# Substitutions in a minibinder against ferrous iron transport protein A

The target was ferrous iron transport protein A from Eubacteriales.

Target sequence: MQPLIFLQNGEQGIIRRVGGAADTRRFLANLGFVEQAPVCVISKLNGNMIVNIRDSRVAINEDMAKRILV

Starting minibinder: SKKNWGEITFKFQGMEPLRRVSIEDIKKAIREVAKKYGKLVKVILRVKDLKDLEVVGELMYKVLEHLKDEIDLAFPFEIVN

This is the structural model for those sequences.
Amino acid sequence: MQPLIFLQNGEQGIIRRVGGAADTRRFLANLGFVEQAPVCVISKLNGNMIVNIRDSRVAINEDMAKRILV
Amino acid sequence: SKKNWGEITFKFQGMEPLRRVSIEDIKKAIREVAKKYGKLVKVILRVKDLKDLEVVGELMYKVLEHLKDEIDLAFPFEIVN
């Protein structure tokens, strides 16, 4: 189990856990970051990431990418 | 289950307006939303006739970097034909 931030371009994972405060977890869930959801890394830059989740592209910052465990 | 974050949508009528947008104007708008709704902000980009995803990605990365340590952002974006 590792933070999403450690996946590289083109790699995929299945979300196993979303950490952080309750409001952060709800925010991420609204964007599709929930347990068992597949996620694919499109690109990374300076700790920020663009991923595919729910057939949508979502850019998130490093703090959020560290809280999503795959 | 109540929403505790700000939301804002930026609409671009094509690639040229997207390439020309002022990062400072985007930052100001996001900061105003954050003042009202807290440091979690969902920023929706809608781009008509999107043809160059690298330009969209560059914009998203610039805004994320400029507001790091200040506002926790996520950028879902929608492609509009």

All structures and binding effects here are model predictions, so measurements at the bench could tell a different story.

## The target's helix and strands

The first mutant, W5Y in a binder loop, gave a predicted loss against the starting design, our initial reference. W5 had rested against R26, F27 and N30 on a target helix. Tyrosine kept F27 and hydrogen-bonded to N30 but no longer reached R26, so the smaller ring may have covered too little of the helix in this setting.

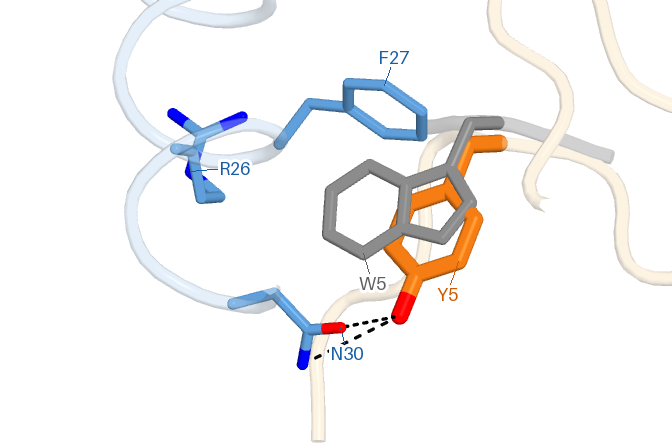
W5Y beside target R26, F27 and N30, with the old side chain in gray, the new one in orange and target residues in blue. Each close-up shows one of several predicted models, with close polar atoms joined by dashes; the description keeps to bonds found in a majority of the models.

G57W, in the binder's third helix, was predicted to bind more weakly. Glycine had only grazed target I50, whereas tryptophan lay against both I42 and I50. However, binder Y61 lost its packing with target K44 and M49 and its hydrogen bond to the I50 backbone, suggesting that the bulky ring disturbed its neighbor.

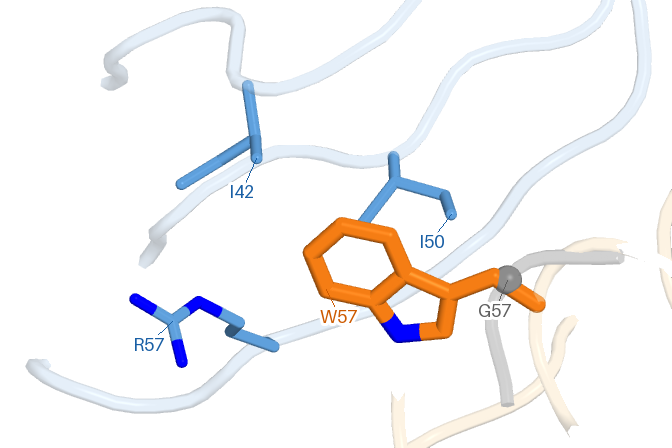
G57W with target I42, I50 and R57.

K42A+F75K, in the binder's second and third strands, produced a large predicted loss. K42 had lain across target F27 and L31 and hydrogen-bonded to N30, while F75 had met target A59 through both packing and a backbone hydrogen bond. The mutant could not be placed reliably on the target, and either substitution, or both, could have been responsible.

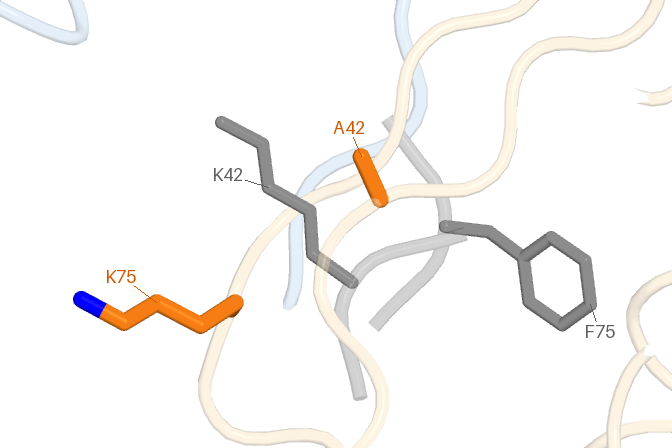
K42A+F75K, with the old binder superimposed on the new pose.

With L40I, in the second strand, the predicted effect was negative. Both side chains touched target D23 and F27, so the differences lay elsewhere. Binder E65 gained a hydrogen bond to target N48, but binder M60 left target A59, and binder D72 lost target N61 and M64. Branching closer to the backbone may have shifted how the binder sat.

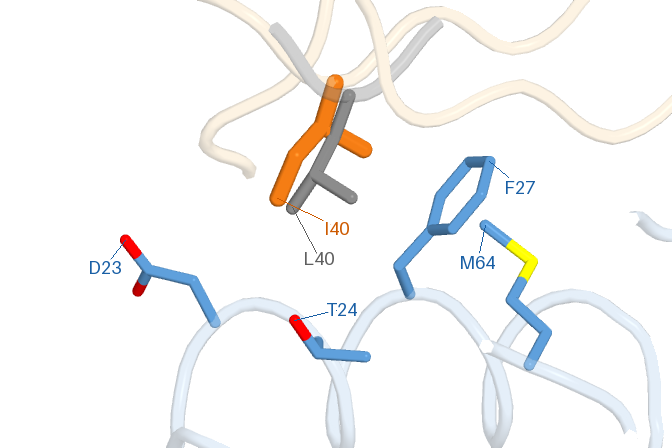
L40I with target D23, T24, F27 and M64.

N4W+F75R was predicted to destabilize the complex severely. Binder N4, in the loop, had only skimmed target D23 and R26, and the mutant had no dependable binding pose. Both pairs that put a positive charge at position 75 thus fared alike. That points to a need for a hydrophobic side chain there, although F75 was never changed alone.

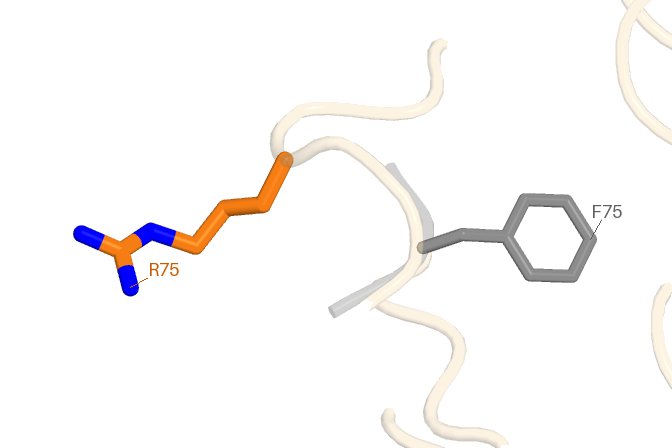
F75R, with the old binder superimposed on the new pose.

## Around target R57 and R26

P76E, in the third strand, came out ahead in the prediction and became the reference. Proline had leaned on target L31, while glutamate merely brushed L31, S56, R57 and V58. Binder Y61 also lost its hydrogen bond to target I50, and binder D72 its contact with target M64, so the contacts did not explain the gain. One possibility is that proline, with its constrained backbone and missing amide hydrogen, was ill suited to a strand that paired with the target.

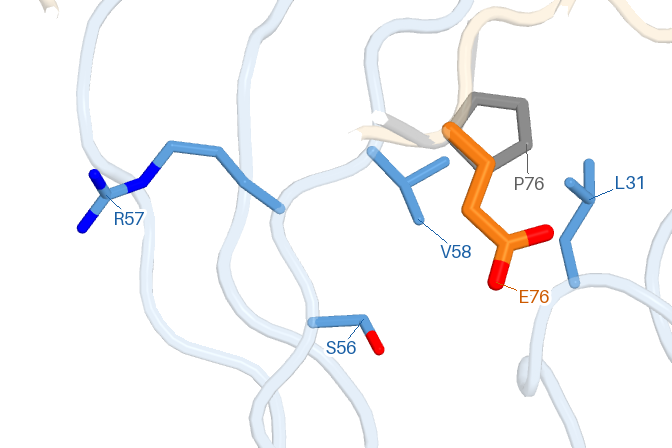
P76E with target L31, S56, R57 and V58.

N4D left predicted binding about the same and was not kept. Aspartate turned a glancing contact with target R26 into a salt bridge. On an exposed loop, such a pair may do little more than repay the cost of displacing water.

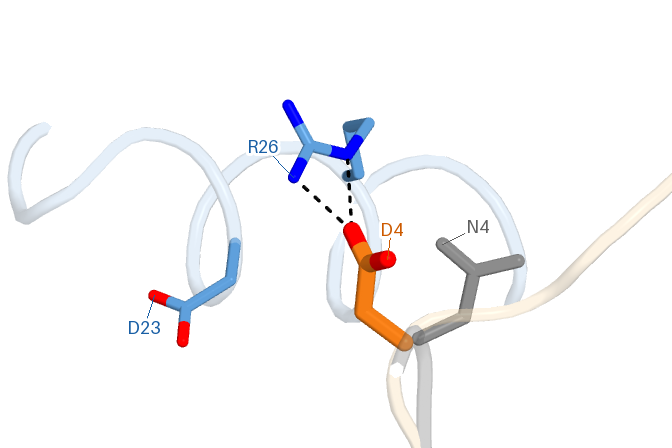
N4D with target D23 and R26.

G57D was predicted to stabilize the complex, and it joined P76E in the reference. Binder D57 settled against target I50 and formed a salt bridge with target R57. Binder Y61 regained its hydrogen bond to the I50 backbone, and binder N4 now touched and hydrogen-bonded to target D23. Recall the tryptophan at this position: a short acid apparently matched the nearby positive charge while leaving room for Y61.

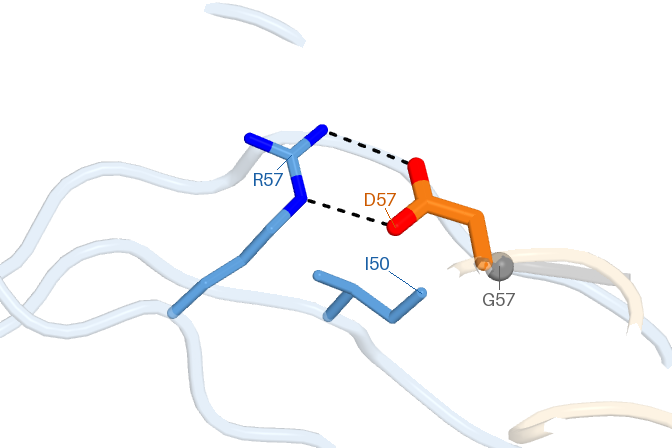
G57D with target I50 and R57.

## The polar rim and the binder's loop

E65R, in the third helix, made no clear difference to the prediction, and the reference stood. Glutamate had been at the fringe of target N46 and N48, and arginine stayed at the fringe of N48. Despite some lost packing elsewhere, this loosely engaged position seemed to accept either charge.

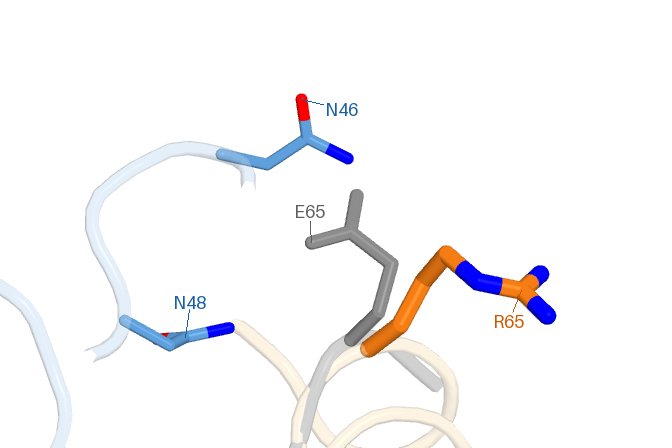
E65R with target N46 and N48.

For D72N, in the third strand, the predicted effect was neutral, so aspartate stayed. Asparagine kept the hydrogen bond to target N61 and removed a negative charge near target D63, which you might have expected to help. Perhaps that repulsion was mild. Meanwhile, binder A74 gained contact with target M64 as binder L64 lost target I60.

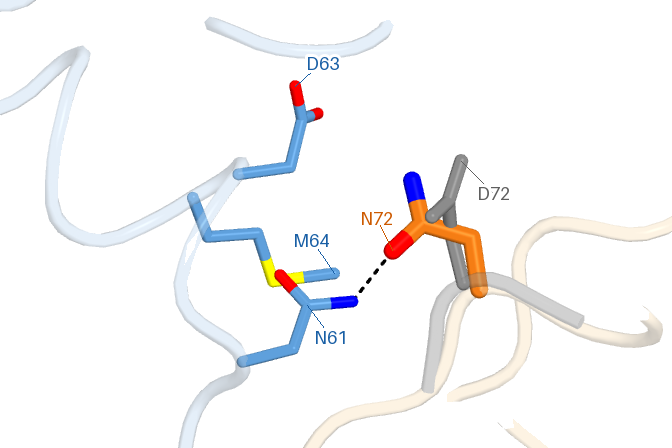
D72N with target N61, D63 and M64.

W5Y, now made on the reference carrying G57D+P76E, came out level in the prediction and was not adopted. Tyrosine again gave up target R26 and hydrogen-bonded to N30, but this time it packed against N30 as well as F27. That may be why the same substitution cost less in this background.

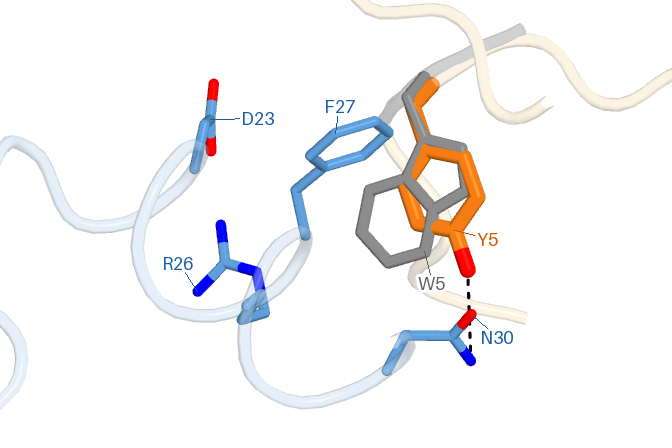
W5Y with target D23, R26, F27 and N30.

## The target's sheet and its edge

E76H brought neither a predicted gain nor a loss, and glutamate remained. Histidine made the same faint contacts with target L31, S56, R57 and V58. This suggested that the earlier benefit came from removing proline more than from adding a charge.

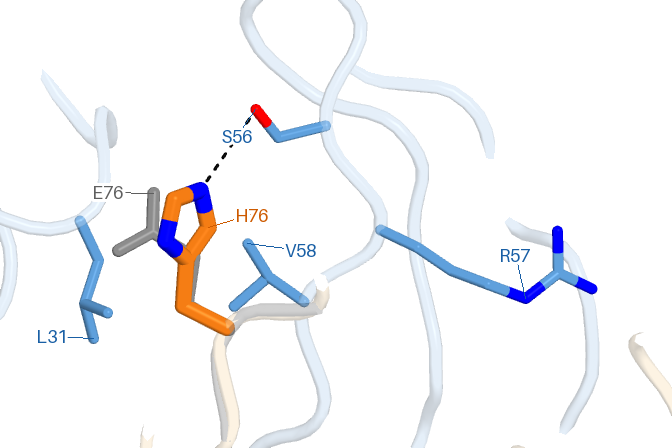
E76H with target L31, S56, R57 and V58.

N4D+Y61F was predicted to bind about as tightly as the reference, which was retained. Binder residue 4 traded target D23 for a salt bridge with R26. In the third helix, phenylalanine gave up tyrosine's hydrogen bonds to target S43 and the backbone of S43, K44 and I50, yet stayed nestled among S43, K44, L45, N48, M49 and I50. The ring probably mattered more than its hydroxyl, unless the substitutions offset each other.

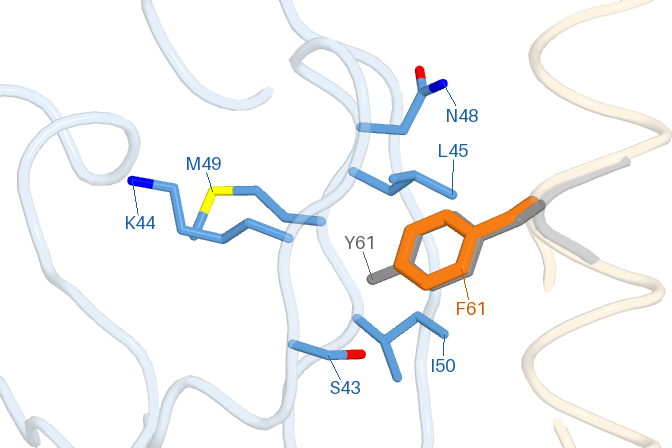
Y61F with target S43, K44, L45, N48, M49 and I50.

Y61F+E76K left the prediction essentially unchanged and was also set aside. F61 again kept the packing without the hydrogen bonds, and lysine hovered near the same target residues as glutamate had. Even a charge reversal at binder position 76 was therefore tolerated in this pair, consistent with the proline explanation.

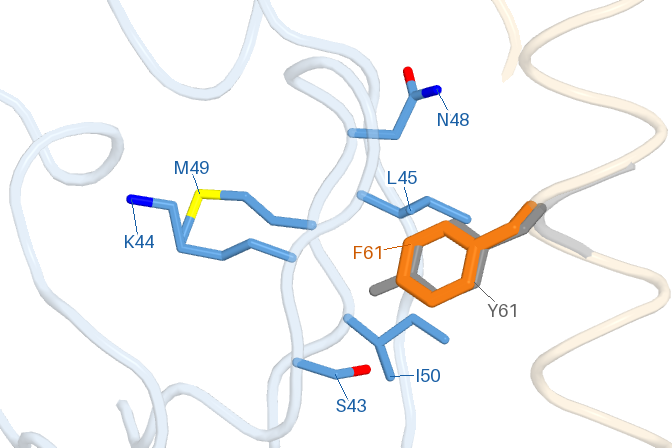
Y61F, from Y61F+E76K, with target S43, K44, L45, N48, M49 and I50.

L73I+F77L, both in the third strand, yielded a predicted gain and became the reference. L73 had lightly touched target N61 and M64, and isoleucine extended that light contact to A59 and I60. L77 preserved phenylalanine's packing and backbone hydrogen bond with target R57. Binder E76 now rested on target V58, although binder N4 lost its packing with D23 and binder Y61 its hydrogen bond to I50. The strand may have seated better, but we cannot credit either substitution alone.

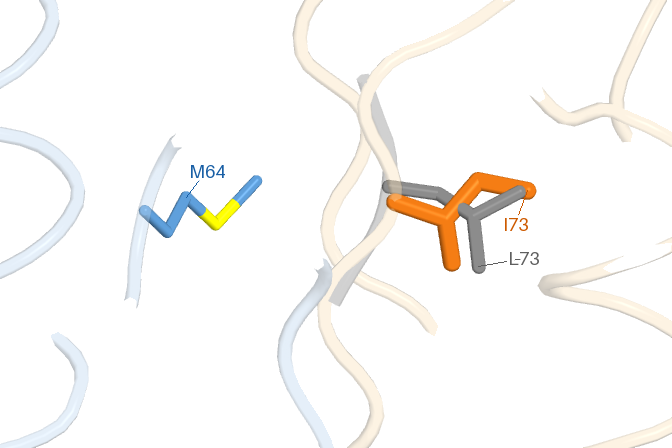
L73I with target M64.

L53E, in the third helix, had no appreciable predicted effect and was not carried forward. Glutamate lay against target R57 as leucine had and added a salt bridge, while binder L64 lost target A59. With binder D57 already paired to that arginine, another acid may have had little to offer.

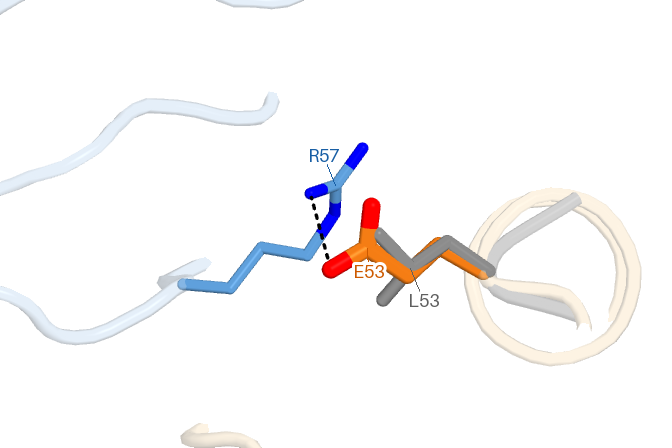
L53E with target R57.

## The whole interface

The best design was G57D+L73I+P76E+F77L. It was predicted to bind far more tightly than the start, with a confidently modelled interface.

Final sequence: SKKNWGEITFKFQGMEPLRRVSIEDIKKAIREVAKKYGKLVKVILRVKDLKDLEVVDELMYKVLEHLKDEIDIAFELEIVN

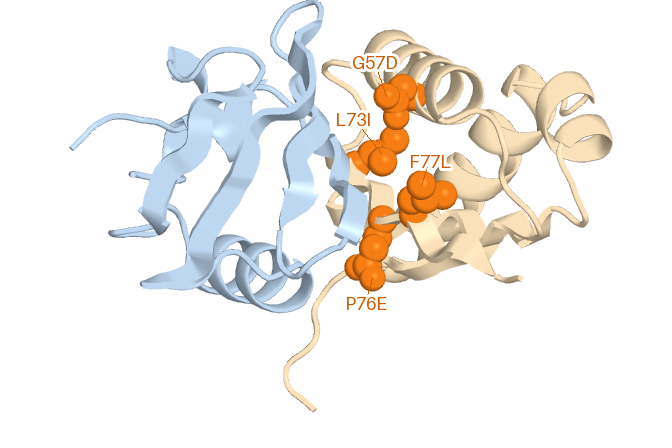
The final complex, with the target in pale blue, the binder in pale orange and side chains that differ from the start as orange spheres.

So what did this target want? Over its helix around F27, the predictions favored a binder that kept W5, L40, K42 and A74 as a largely nonpolar cover. Against its sheet, they favored an aromatic ring at binder position 61, alongside hydrophobic M60 and L64, and a short acid at binder position 57 facing target R57. Along the sheet's edge, they favored a binder strand pairing with the backbone of target R57 and A59, with phenylalanine at 75, a polar residue in place of proline at 76, and I73 together with L77.

The predictions argued against tryptophan at binder position 57, isoleucine at 40 and, as far as paired substitutions could show, a positive charge at 75. Extra salt bridges from positions 4 and 53 brought no predicted benefit.